The target is a GIY-YIG nuclease family protein from Eggerthellaceae, possibly a single domain of it. The site considered here consists mostly of helical surface, with contributions from strands and loops.

Target sequence: MLPPDEPPAFFVYVLACADGTLYTGYTNDVEQRVRTHNAGKGAKYTRGRTPVEVVAQARFATKHEAMSAEFRFKRLSRAAKDDLLARARTAGFAEALAALQTGPRDAEPADAGADPGEGASR

Starting design, an 80-residue minibinder: HINLAAYGTIEGMKEAADGAEAYYRALYAGMSSGRAIREINRELDRLLREMLGDEDDEIYDIYMEVYDALLIIEYEIKNQ

Structure prediction before any mutation:
Amino acid sequence: MLPPDEPPAFFVYVLACADGTLYTGYTNDVEQRVRTHNAGKGAKYTRGRTPVEVVAQARFATKHEAMSAEFRFKRLSRAAKDDLLARARTAGFAEALAALQTGPRDAEPADAGADPGEGASR
Amino acid sequence: HINLAAYGTIEGMKEAADGAEAYYRALYAGMSSGRAIREINRELDRLLREMLGDEDDEIYDIYMEVYDALLIIEYEIKNQ
């Protein structure tokens, strides 16, 4: 994909773990990172849930963009993750992640984080 | 807070991260659920900003251990 001597590439990737759960991560080298996970040397979450398989990945131009997208995806409900991944099959994962960020009200915005009590409005 | 950036060594950061789940469980046990969730979200945002300032995969994994612990605790609070 990238020619030699390019700036570092930044990838967000999603793994399907052996127990059916999803793990989302960031790396400069998806293939190497997956090998690290499958060797039991990756994140604490995936050690004991191997083998893992990549089900989506996206390249970003900056670390900031990649990690911002990664953490927004991590915070989604499983149902929302599945929906986004299904859309990624048609539009690509990077495009699906970008759509997540263009609608600040689409994900129950942080204004509900003002806590007047335990029973915040619907 | 666990301030991973304040530790001067990878070993110190790992030790702090190893204790993160227990530390945050104790911290948030004294709060209402709503307050605890707000504090967790603030801490998650702080960790993200610190992770953006570091390029090392090993340091990233250490930060992610703390981050994942907070996500687990948040999930448990929301499902009480």
């Amino acid at each position: 994909m990238l020619p030699p001597d390019e700036p570092p590439a930044f990838f967000v990737y999603v793994l399907a773990c052996a127990d059916g759960t999803l793990y989302t991560g960031y790396t400069n080298d998806v293939e190497q990172r997956v090998r690290t996970h499958n060797a039991g040397k990756g994140a604490k979450y995936t050690r004991g849930r191997t083998p893992v398989e990549v089900v989506a990945q996206a390249r970003f131009a900056t670390k900031h963009e990649a990690m911002s997208a990664e953490f927004r995806f991590k915070r989604l409900s499983r149902a929302a993750k599945d929906d986004l991944l299904a859309r990624a099959r048609t539009a690509g994962f990077a495009e699906a992640l970008a759509a997540l960020q263009t609608g600040p009200r689409d994900a129950e915005p942080a204004d509900a984080g003002a806590d007047p009590g335990e029973g915040a409005s619907r | 807070h666990i301030n991973l950036a304040a530790y001067g060594t990878i070993e110190g950061m790992k030790e702090a991260a190893d204790g993160a789940e227990a530390y945050y469980r104790a911290l948030y046990a004294g709060m209402s659920s709503g307050r605890a969730i707000r504090e967790i979200n603030r801490e998650l945002d702080r960790l993200l900003r610190e992770m953006l300032g570091d390029e090392d995969d090993e340091i990233y994994d250490i930060y992610m251990e703390v981050y994942d612990a907070l996500l687990i605790i948040e999930y448990e609070i929301k499902n009480q």

All complexes described here are computer models, so structures and binding outcomes alike are predicted, not measured. Each variant is made from, and compared with, the best design so far, called the reference. Mutations always refer to the binder.

What does D54L, in a binder loop, do to the starting design?

Prediction: It underperforms in silico. Neither design can be placed reliably on the target, so contacts offer no explanation. Aspartate generally suits an exposed loop better than leucine does, which may matter here.

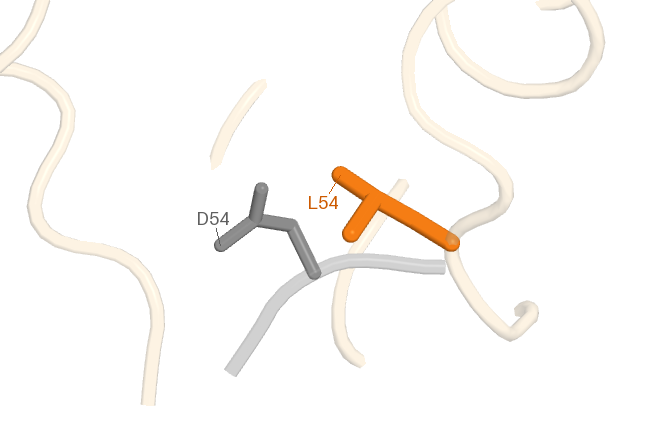
D54L, with the old binder laid onto the new pose and no target residue near enough to draw; close-ups show old side chains in gray, new ones in orange and target residues in blue. Throughout, dashed lines are the polar contacts of just the one model drawn; the text follows the consensus of the predictions, so the two can differ.

How do L48A in helix 2 and D68V in helix 3 fare together?

Prediction: The pair is computed to be unfavorable. One mutation trims a hydrophobic side chain, and the other trades a charge for a branched residue less suited to helices. With the binding mode still uncertain, neither can be singled out.

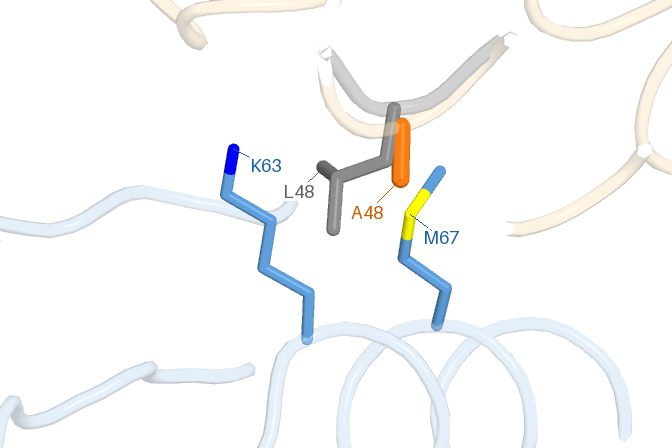
L48A near target K63 and M67, with the old binder superimposed on the new pose.

What if binder position 68 changes alone, as D68N?

Prediction: This variant is predicted to bind worse. Asparagine keeps roughly the shape of aspartate but drops its charge, which hints that the acid is useful, although there is no dependable complex to confirm it.

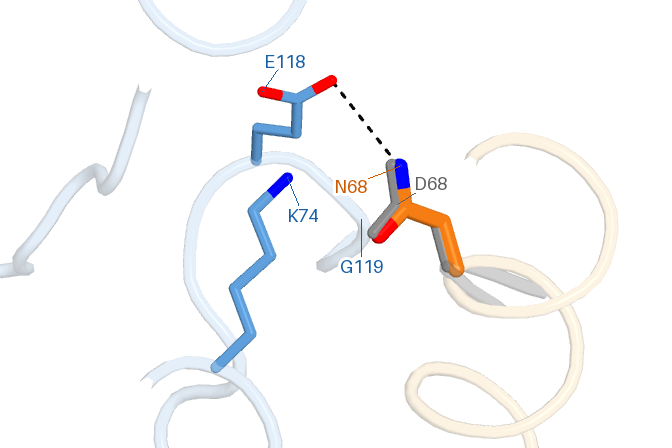
D68N near target K74, E118 and G119, with the old binder overlaid on the new pose.

What follows from combining D61E and E65R in helix 3?

Prediction: The combination is predicted to weaken binding. It lengthens one acidic side chain and reverses the charge of another. Either could be responsible, and the binder's placement is too uncertain to tell.

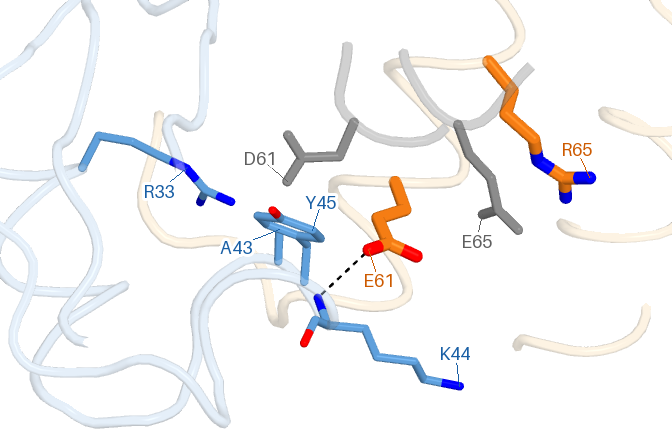
D61E and E65R with target R33, A43, K44 and Y45.

How does S33N, in helix 2, compare with the reference?

Prediction: It performs about the same in silico. One small polar residue replaces another, the binding mode stays unresolved, and the mutation is not kept.

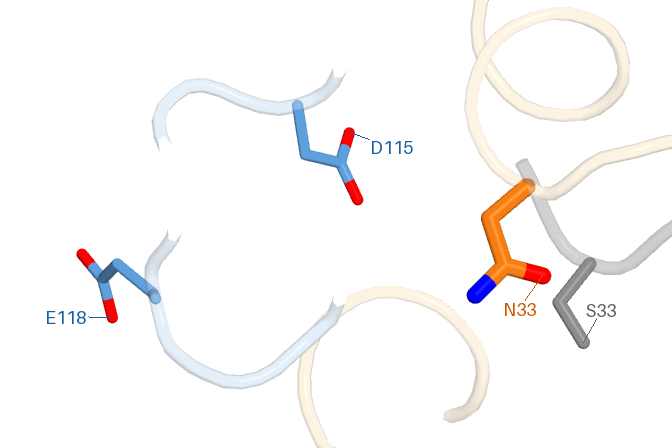
S33N with target D115 and E118.

What is the effect of M64F in helix 3?

Prediction: The mutation is predicted to diminish binding. A rigid ring may be harder to accommodate than flexible methionine, but no trustworthy contacts are available to test that idea. The starting design remains the reference.

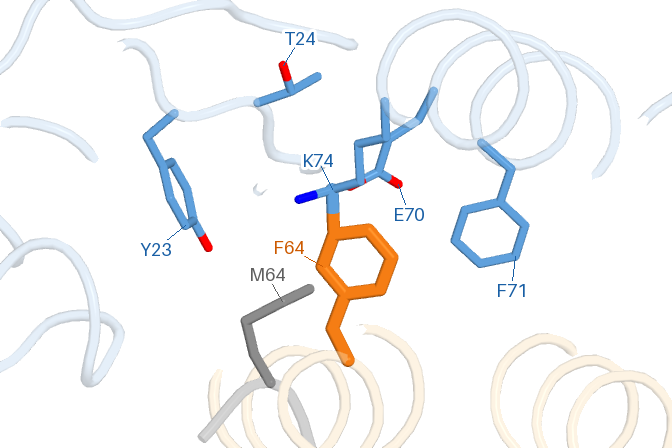
M64F among target Y23, T24, E70, F71 and K74.

What happens when G34R in helix 2 is paired with E76D in helix 3?

Prediction: This variant outperforms the reference in silico by a wide margin. The binder now adopts a credible position on the target, yet neither new residue makes a lasting contact, so direct interactions do not explain the gain. Replacing glycine may stabilize helix 2, but that cannot be separated from the effect of shortening the acid at position 76. Both mutations enter the reference.

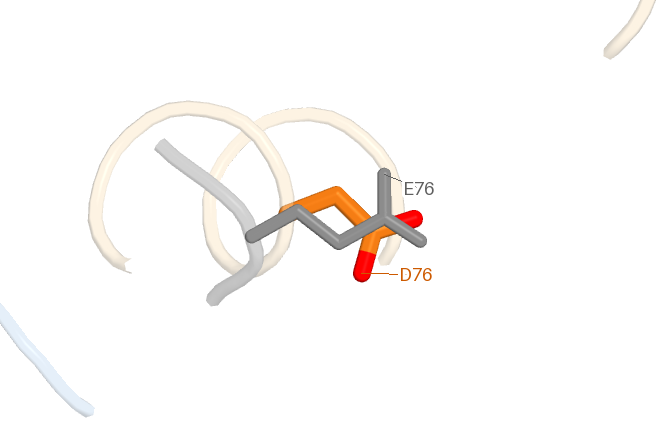
E76D, with no target residue within drawing distance.

How does the design respond to L52V in helix 2 together with E74G in helix 3?

Prediction: It is predicted to bind worse. Binder L52 rests against target H64 and M67, whereas the shorter valine has no consistent partner. Binder E74 had none to lose, and the glycine only grazes target G113. The binder shifts, bringing its N41 to target A112 and its M51 to target M67, while its E65 loses a hydrogen bond to the backbone of target K44. Lost packing and a more flexible helix are both plausible causes.

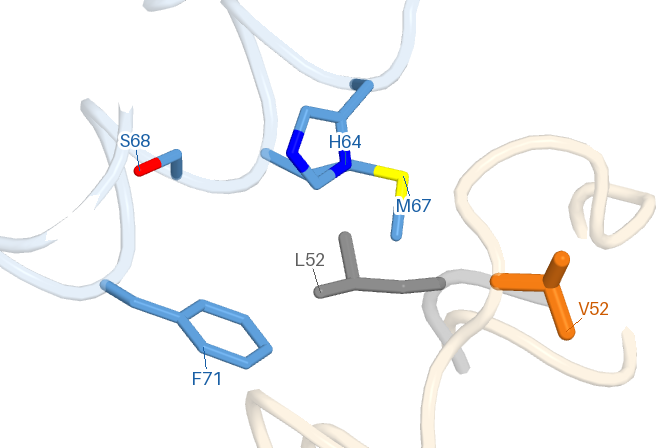
L52V beside target H64, M67, S68 and F71.

What does the loop mutation D54P do?

Prediction: It is computed to be unfavorable. The aspartate only brushes target K63, while the proline's backbone forms a hydrogen bond to it. However, the binder moves: its E74 gains a salt bridge to target R75, but its E65 and D68 lose their hydrogen bonds to target K44 and Y23, respectively. A stiffer loop may cost more elsewhere than it gains locally.

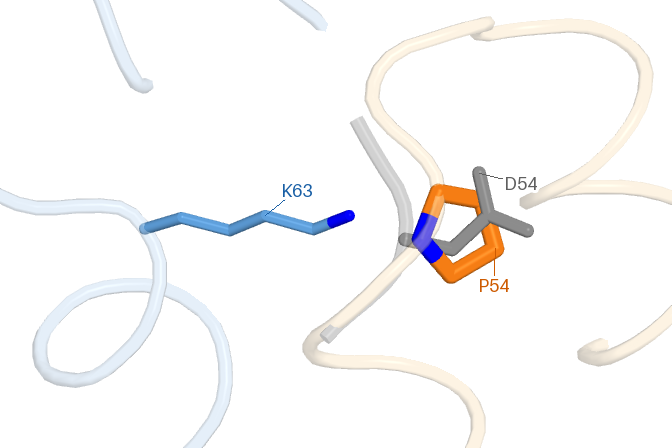
D54P and target K63, with the old binder aligned to the new pose.

And what of M51P, in helix 2?

Prediction: The variant underperforms severely in silico. Binder M51 lies against the ring of target F71, and with proline there the complex is no longer reliably modeled. Proline lacks both methionine's reach and the backbone NH that a helix needs, so packing and helix geometry probably suffer together.

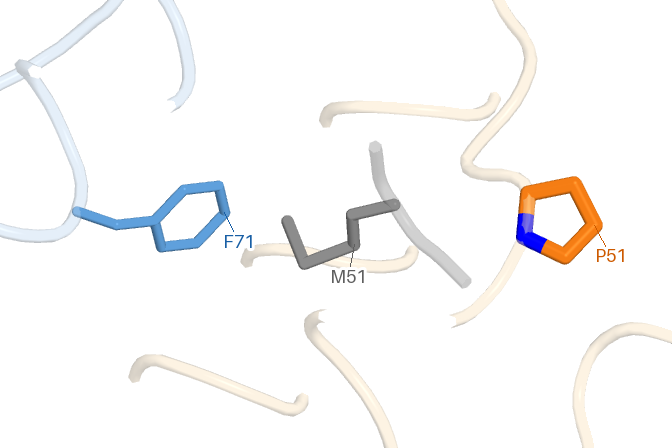
M51P and target F71, with the variant laid onto the earlier design's pose.

How does Y75D, in helix 3, affect the design?

Prediction: It is predicted to strengthen binding. The tyrosine makes only glancing contact with target D115 and E118. Aspartate instead nestles against A120, S121 and R122 at the target's C-terminus, with hydrogen bonds to the backbone and side chain of S121 and a salt bridge to R122. A compact acid appears well matched to this cluster of hydrogen-bond donors. Y75D is carried forward.

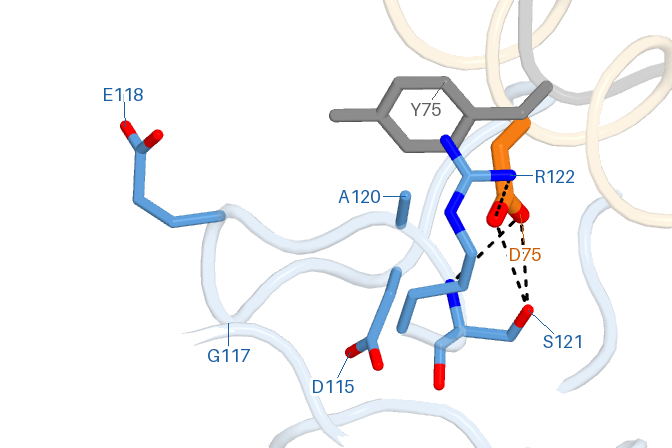
Y75D with target D115, E118, A120, S121 and R122.

What happens with D75E at the same position?

Prediction: This variant is predicted to bind far worse. Glutamate still touches and hydrogen-bonds to target S121, but loses the bond to its backbone, the contact with A120 and the salt bridge to R122. Farther away, binder E65 loses its bond to target K44, and binder D68 its packing against target Y23. Since the charge is unchanged, the extra methylene presumably misplaces the carboxylate.

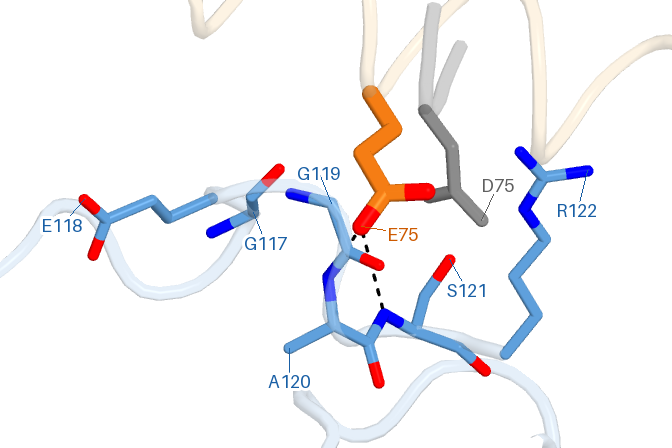
D75E alongside the target stretch from G117 to R122.

What results from L48E, which puts an acid in place of a helix 2 leucine?

Prediction: The mutation is predicted to boost binding greatly. Leucine leans on target F71; glutamate preserves that contact and adds a salt bridge to target R75. Its methylenes can apparently cover the aromatic ring while its charged tip reaches the arginine, one helical turn along. This variant becomes the reference.

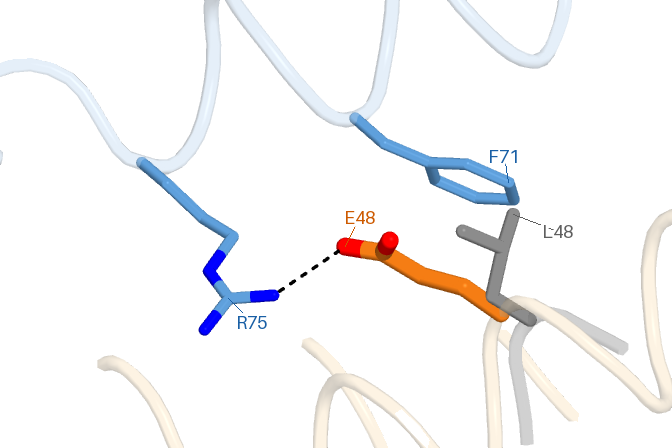
L48E with target F71 and R75.

How does L52S, a turn farther along helix 2, perform?

Prediction: It underperforms in silico. In this reference, binder L52 spans target H64, M67 and F71, whereas serine scarcely reaches H64. Binder Y60 also loses its packing against target E70 and F71, and binder D61 its salt bridge to target R33. Hydrophobic bulk here seems to help seat the neighboring contacts, a reading consistent with the earlier variant containing valine.

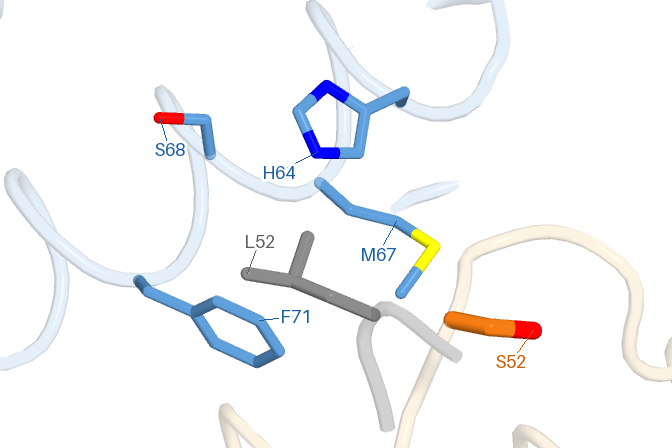
L52S facing target H64, M67, S68 and F71.

What is the outcome of E65F in helix 3?

Prediction: It is computed to be highly unfavorable. Glutamate accepts a hydrogen bond from the backbone of target K44. Phenylalanine can lie against K44 but cannot make that bond, and binder D68 also stops packing against target Y23. This target loop appears to need a polar partner more than added nonpolar surface.

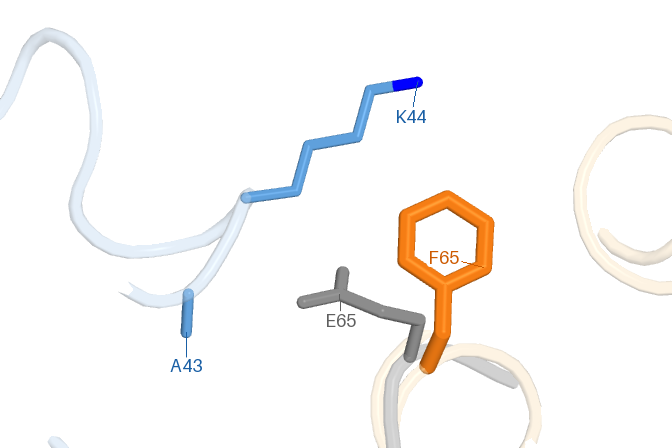
E65F next to target A43 and K44.

What do R38F in helix 2 and D75P in helix 3 do in combination?

Prediction: Together they are predicted to diminish binding. Binder position 38 has no persistent partner before or after. At position 75, proline gives up the aspartate's network with target A120, S121 and R122, retaining only a faint touch on R122. Binder D18 and E65 gain interactions with target K44, but binder Y60 and M64 lose their packing against target F71. The contacts point toward D75P as the likelier cause, though this variant does not isolate it.

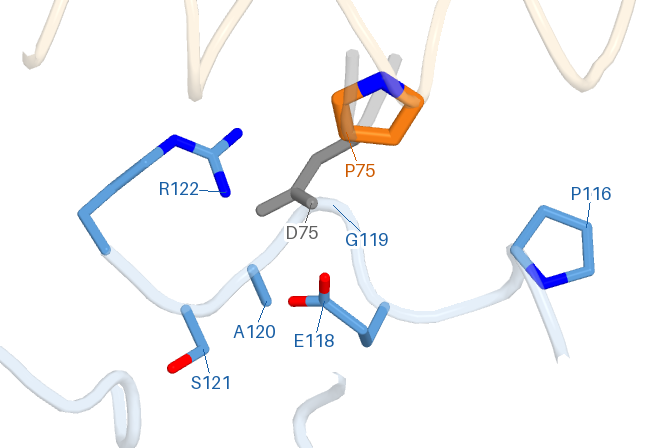
D75P near target P116 and residues E118 to R122.

How does E48L in helix 2 fare alongside D61P in helix 3?

Prediction: The pair is predicted to weaken binding sharply. The restored leucine contacts target F71 and R72 but cannot form the salt bridge to R75, and proline removes the one to target R33. Binder M51 and E55 pick up contacts with target M67 and H64, while binder L52, E65 and D68 lose interactions with target F71, K44 and Y23, respectively. The earlier L48E result suggests that its reversal is costly in itself, leaving the share due to proline unclear.

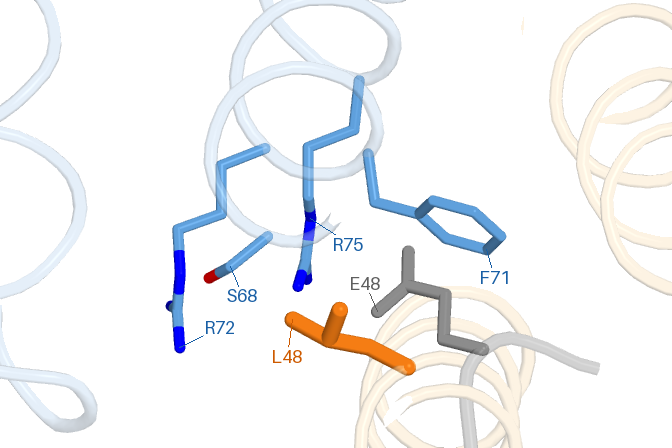
E48L with target S68, F71, R72 and R75.

What does R38Q, in helix 2, do?

Prediction: Computed binding is essentially unchanged. Neither arginine nor glutamine engages the target consistently, and added packing between binder E65 and target K44 brings no evident benefit. The reference keeps R38.

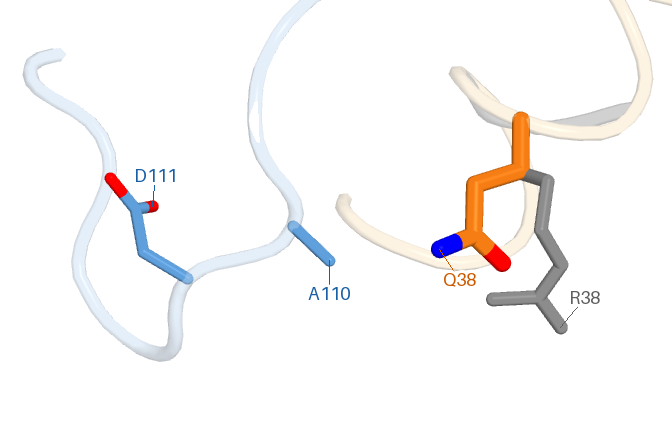
R38Q with target A110 and D111.

The best design in the series therefore carries G34R, L48E, Y75D and E76D. It has a confidently modeled interface and is predicted to bind far better than the starting design.

Final sequence: HINLAAYGTIEGMKEAADGAEAYYRALYAGMSSRRAIREINRELDRLEREMLGDEDDEIYDIYMEVYDALLIIEDDIKNQ

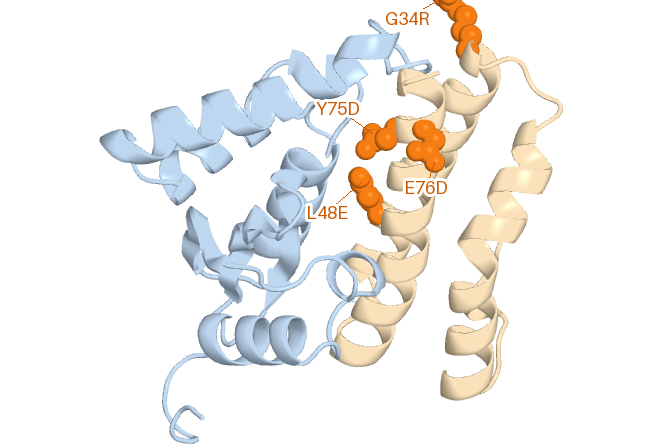
The final complex, with the target in pale blue, the binder in pale orange and side chains that differ from the start as orange spheres.

The predictions favor a binder whose helices 2 and 3 cover the patch around target M67 and F71 with substantial nonpolar surface. Binder M51, L52, Y60, M64 and Y67 all meet F71. The variants support methionine at 51 and 64 and leucine at 52, while the case for the tyrosines rests on modeled contacts alone.

Around that core, the models favor acids facing the target's basic side chains and hydrogen-bond donors. The clearest cases are binder E48, which serves both target F71 and R75, and binder D75, whose short side chain fits target S121 and R122. Binder E65 supplies an acceptor for the backbone of target K44, and binder D68 engages target Y23 and K74. In the final model, binder D45, D57, D61 and D76 also pair with target R75, K63, R33 and R122, respectively, although none is tested alone.

The predictions argue against shrinking binder residue 52, lengthening the acid at 75, neutralizing D68, or placing phenylalanine at 64 or 65. They also favor keeping the loop's D54, and every variant that introduces proline underperforms in silico. Positions 33 and 38 appear to tolerate the polar substitutions tried, without gaining from them.